# Editing a nanobody against Pcc1

The target is the transcription factor Pcc1 from Thermoprotei: MVYKVVIIVGGVSNDLLNTLYSALKPEEFIKAKGINVTINKSYDETKLIIVLEAPTISSIRAVLNSTLRLSKLVIDSIENI

The starting binder is a 120-residue nanobody: QVQLVESGGGLVQPGGSLRLSCAASGFTLSESANSWVRQAPGEGFEWVSSISPGGRTADGDSAKGRFTTSRDDAKNTLYLQMSNLQPEDTGVYYCATLRRLSPNTFEISWGQGTQVTVSS

The site on the target includes a strand from K4 to G10, helical residues L16, T19, L20, L68, L70 and S71, and a mostly loop stretch from K72 to I81. Numbering is sequential along each chain, with no antibody scheme applied.

Every structure and every statement about binding here comes from computation, and none from experiment. Each step edits the parent, the best design so far. The first parent is the starting nanobody, which the model cannot place on the target with confidence.

Step 1. F106Y/S109R gives a poorer predicted binder. These CDR3 edits add a hydroxyl to an aromatic ring and replace a small serine with a long, positive side chain. Neither parent nor variant docks reliably, so contacts cannot explain the difference.

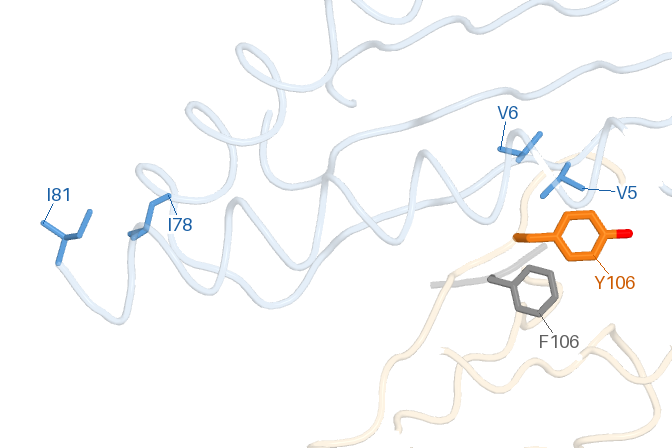
F106Y near target V5, V6, I78 and I81, with the old side chain gray, the new one orange and target residues blue. Here and below, any dashes link polar atoms that lie close in one sampled model; the text goes by what most predictions agree on, which may be fewer bonds.

Step 2. L98F/E107L comes out behind in the prediction. CDR3 gains a ring and loses a negative charge, but the added hydrophobicity produces no dependable pose. The starting design remains the parent.

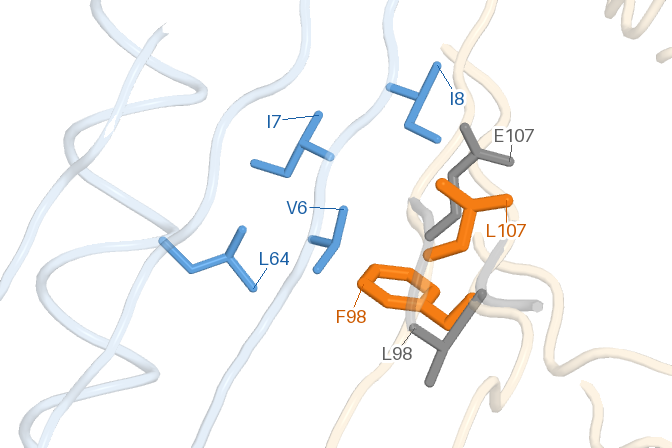
E107L and L98F near target V6, I7, I8 and L64, with the old binder laid onto the new pose.

Step 3. P53V/T105V improves predicted binding. A credible pose now appears, with V105 in CDR3 brushing target V6 and I8, while V53 in CDR2 makes no lasting contact. Valine resembles threonine in shape but lacks the hydroxyl, which may suit those nonpolar neighbors; removing proline could also relax CDR2. Their contributions cannot be separated, and both edits enter the parent.

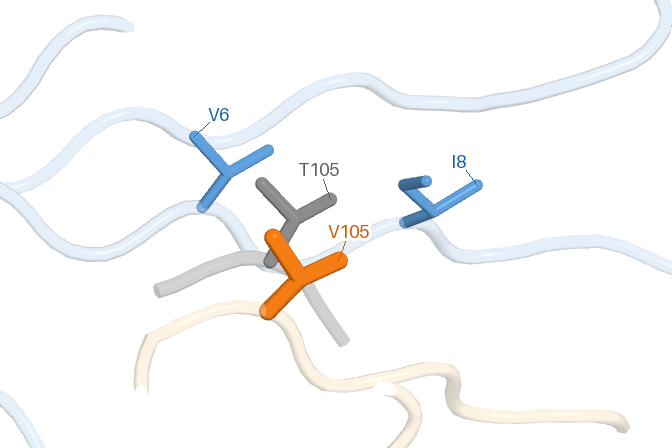
T105V beside target V6 and I8.

Step 4. S52K/P103N is less likely to bind, by the model. In CDR2, S52 grazes target D76, but the lysine forms no salt bridge there and only skims target L73. In CDR3, asparagine loses proline's faint contact with target I81. Such marginal contacts say little about the cause, and the parent stays.

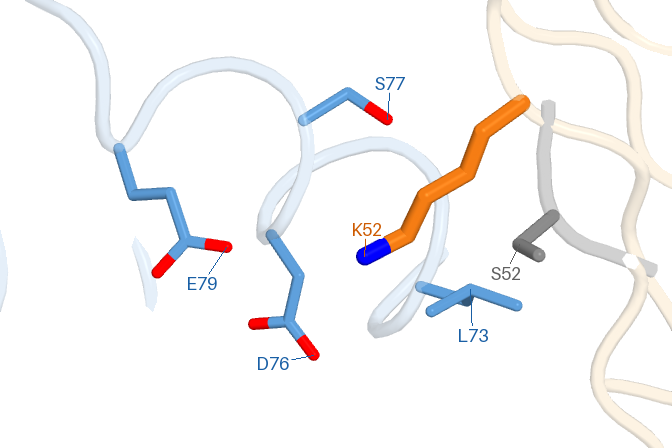
S52K with target L73, D76, S77 and E79.

Step 5. L29I/I108Q comes out far ahead in the prediction. Position 29 in CDR1 has no persistent target contact either way. In CDR3, Q108 keeps isoleucine's backbone hydrogen bonds to target I8 and G10 and its packing against V9 and L73, but gives up target I7.

Elsewhere, binder S35 gains a hydrogen bond to the backbone of target S71 and packs against L73, and binder V37 meets target S71. Binder F106 and E107 lose their packing with target I78 and I8, respectively. Perhaps the unbranched, polar glutamine lets the nanobody settle closer around target S71, though L29I could contribute indirectly. Both edits are carried forward.

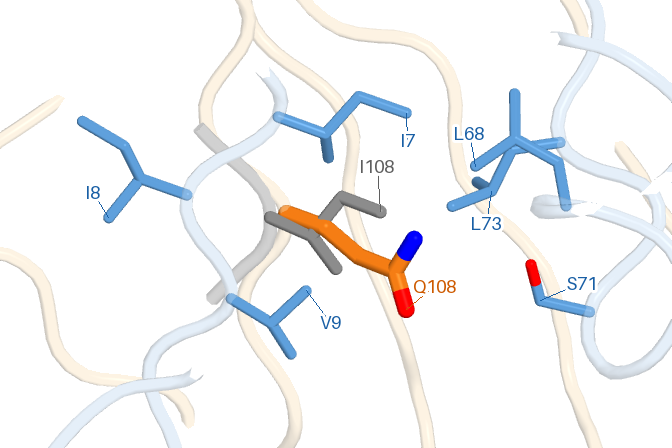
I108Q among target I7, I8, V9, L68, S71 and L73.

Step 6. S35E/F106N sharply reduces predicted binding. The model can no longer place the binder. Glutamate may be too long and too charged for serine's spot in CDR1, against target S71 and L73. Asparagine removes a ring that rests on target V5 and I75, at a position whose backbone pairs with target V6 and I8.

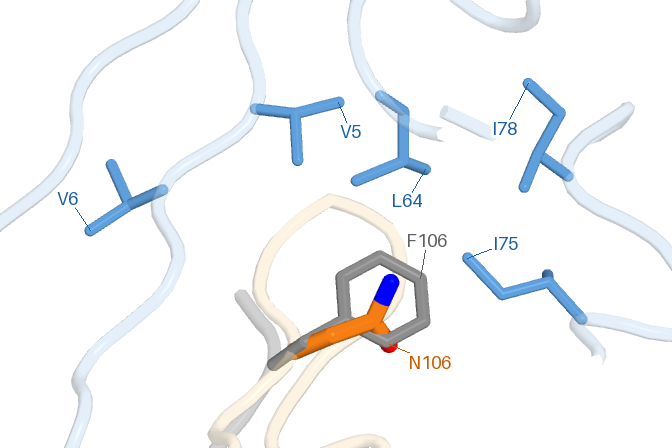
F106N near target V5, V6, I75 and I78, with the variant laid onto the parent's pose.

Step 7. V53E/Q108I is a much poorer predicted binder. E53 loses valine's light touch on target D76, possibly through repulsion between like charges. Restoring I108 brings back packing with target I7, and the contacts of binder F106 and E107 with target I78 and I8 return. Meanwhile, binder S35 and S50 lose their hydrogen bonds to the backbones of target S71 and K72, and binder V37 leaves S71. This near reversal of step 5 supports a role for glutamine, although V53E prevents a clean test.

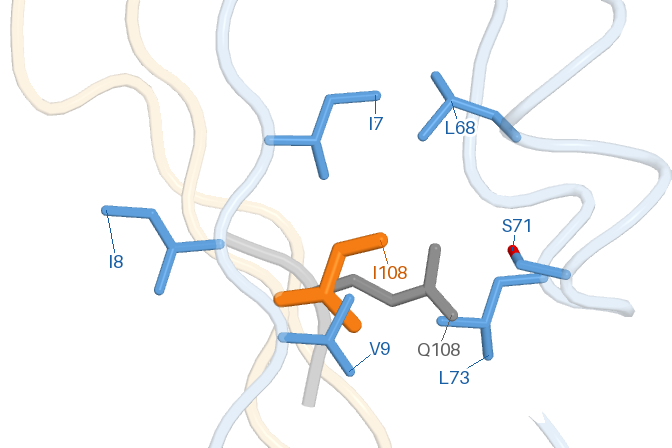
Q108I among target I7, I8, V9, L68, S71 and L73.

Step 8. L98V/F106Y falls far behind in the prediction. L98 reaches target L68, L73 and I75, whereas the shorter valine reaches only L73. Y106 keeps the backbone pairing and target V5, but trades I75 for L64 and I78. Binder Q108 gains a hydrogen bond to target S71, while binder R100 loses its bond to the backbone of target S77. Both edited positions let go of target I75, suggesting that this hydrophobic packing matters.

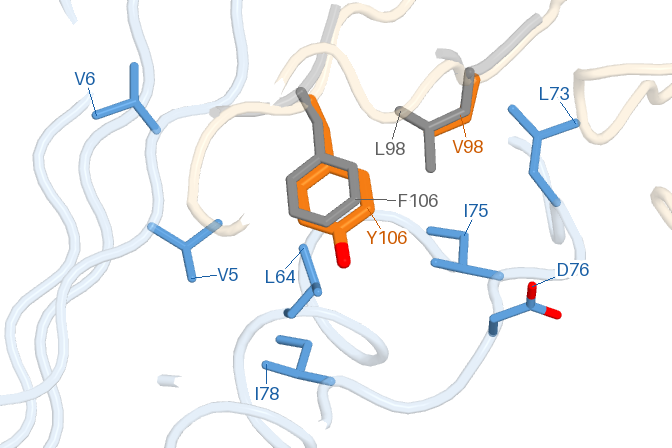
F106Y and L98V with target V5, V6, L64, L73, I75 and I78.

Step 9. A96H/R100Y is predicted to be very harmful. No reliable pose survives these CDR3 edits. A96 lies just at the edge of target S71 and L73, where histidine may not fit. Tyrosine probably cannot reproduce the hydrogen bond that the long, flexible R100 donates to the backbone of target S77.

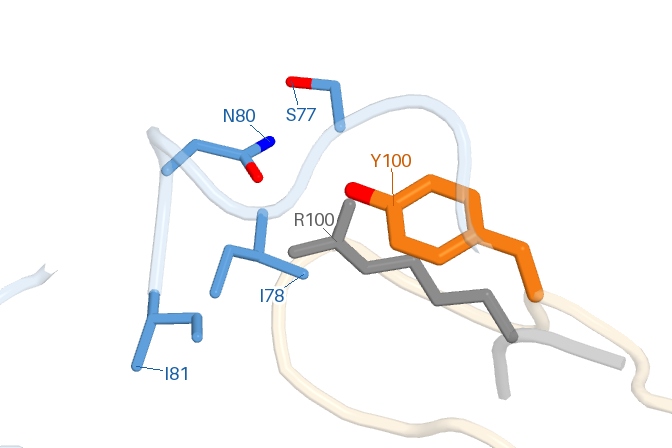
R100Y near target S77, I78, N80 and I81, with the variant laid onto the parent's pose.

Step 10. G54T/T97A is far less likely to bind, by the model. In the parent, G54 in CDR2 only grazes target D76, and T97 in CDR3 only grazes target L73, so direct contacts hardly explain why the pose is lost. Loop shape might, since glycine allows backbone angles that threonine resists.

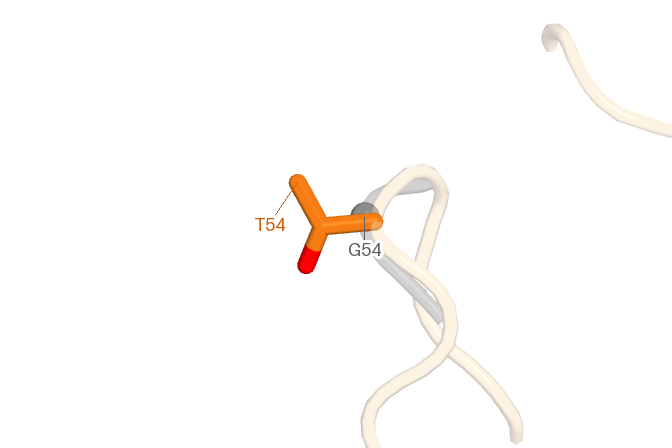
G54T with the variant laid onto the parent's pose and no target residue close enough to be drawn.

Step 11. With A33L/Q108M, predicted binding drops steeply. The docking becomes uncertain. A33 in CDR1 lightly touches target L73 and V74, and leucine may crowd them. Methionine is unbranched like glutamine but lacks its amide, so polarity may matter at 108, though A33L could account for the loss alone.

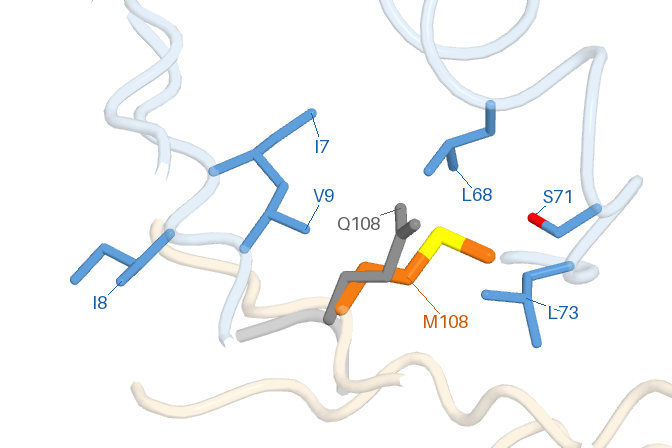
Q108M near target I7, I8, V9, S71 and L73, with the variant laid onto the parent's pose.

Step 12. F106K/E107L makes a far poorer predicted binder. Lysine brings a charge to the ring's nonpolar seat on target V5 and I75. Leucine might suit target I8, which E107 only brushes, but the variant has no trustworthy pose in which to see a benefit.

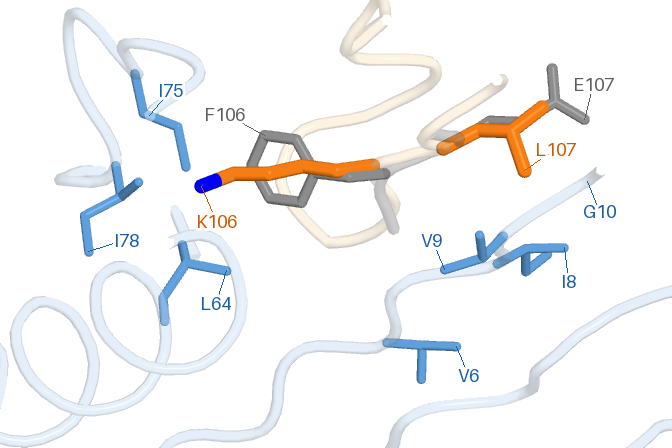
F106K and E107L near target V6, I8, I75 and I78, with the variant laid onto the parent's pose.

Step 13. N34T/S35P lands well behind the parent in the prediction. The model again finds no settled placement. N34 has just a glancing contact with target L73, while S35 both packs there and bonds to the backbone of target S71. Proline cannot donate a hydrogen bond and may, along with the branched threonine, distort this end of CDR1.

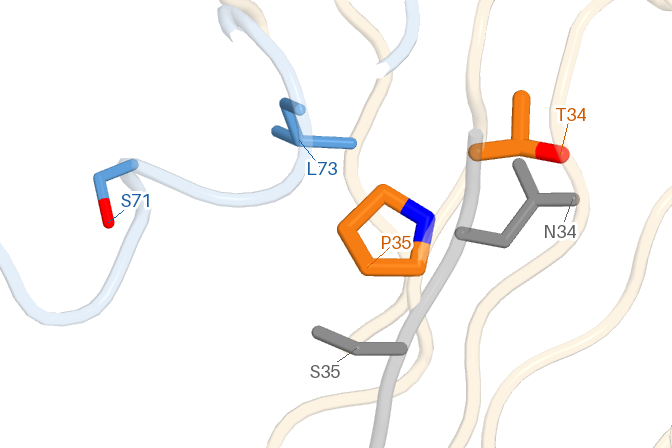
S35P and N34T beside target S71 and L73.

Step 14. S50V/R100L greatly reduces predicted binding. In the parent, S50 in CDR2 bonds to the backbone of target K72, and R100 to that of target S77. Neither replacement side chain can hydrogen bond, which plausibly explains why the pose dissolves.

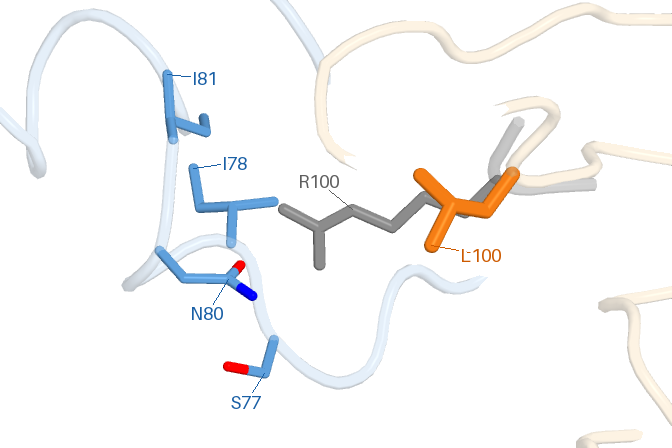
R100L near target S77, I78, N80 and I81, with the variant laid onto the parent's pose.

Step 15. N104D/F106Q is much less likely to bind, by the model. N104 in CDR3 bonds to the backbone of target K4 and pairs its own backbone with target V6. Aspartate has a similar shape but no side-chain donor, while glutamine at 106 replaces the ring with a polar group. Either could loosen the strand pairing, and no dependable pose remains.

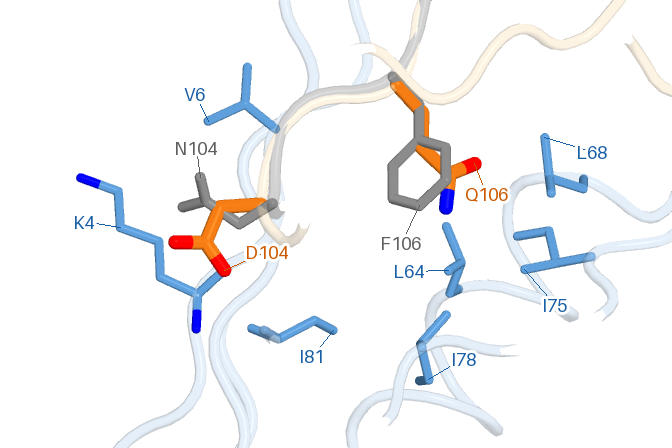
F106Q and N104D near target K4, V6, I75 and I78, with the variant laid onto the parent's pose.

Step 16. S50G/F106L is predicted to be strongly harmful. Glycine removes the hydroxyl available to the backbone of target K72. Leucine keeps 106 hydrophobic but may not span target V5 and I75 as the ring does. The binder cannot be placed reliably, and neither edit can be singled out.

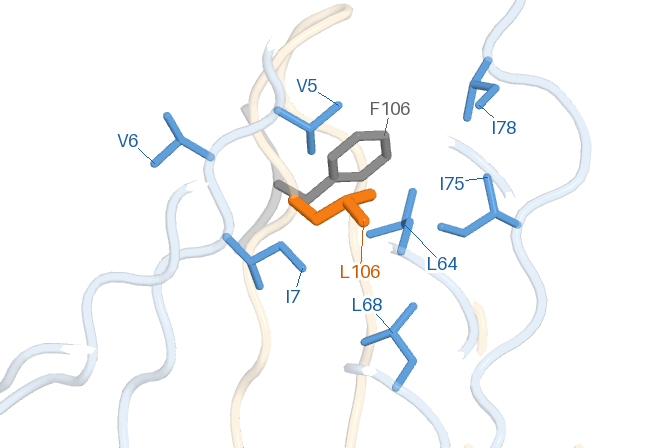
F106L near target V5, V6, I75 and I78, with the variant laid onto the parent's pose.

The best design is the one from step 5, carrying L29I/P53V/T105V/I108Q. It has a confidently modelled interface and is a far better predicted binder than the start.

Its sequence is: QVQLVESGGGLVQPGGSLRLSCAASGFTISESANSWVRQAPGEGFEWVSSISVGGRTADGDSAKGRFTTSRDDAKNTLYLQMSNLQPEDTGVYYCATLRRLSPNVFEQSWGQGTQVTVSS

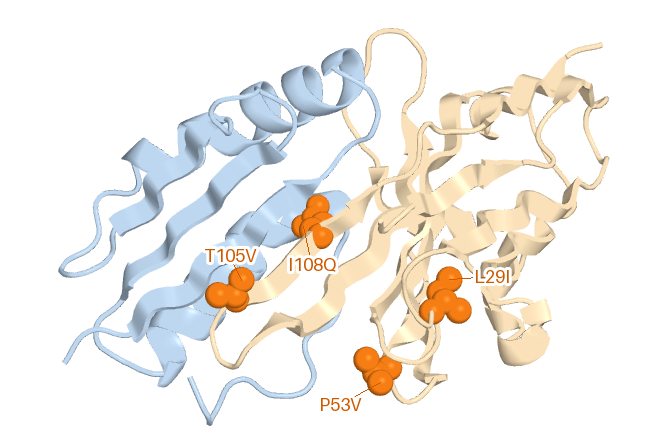
The final complex, with the target pale blue, the binder pale orange and side chains that differ from the start shown as orange spheres.

The predictions favor a CDR3 that lies along the target's strand, with the backbones of binder N104, F106 and Q108 bonding to target V6, I8 and G10. The binder's framework extends this surface: W110 pairs with target G10, Q112 bonds to target S13, and F45, Y94 and W110 cover the helix around target L16. Binder V37 and W47 rest on target S71 and K72. These framework residues are never edited, so their importance is inferred from contacts alone.

For side chains, the model favors phenylalanine at binder 106 and leucine at 98 around target I75, valine at 105 against target V6, and glutamine at 108 beside target V9 and L73. The target's exposed backbone appears to want hydrogen-bonding partners: small serines at binder 35 and 50, arginine at 100 and asparagine at 104. The predictions argue against removing those donors, shortening L98, replacing the F106 ring, or adding bulk at binder A33, G54 and A96. Since every step combines edits, each preference is an inference from pairs.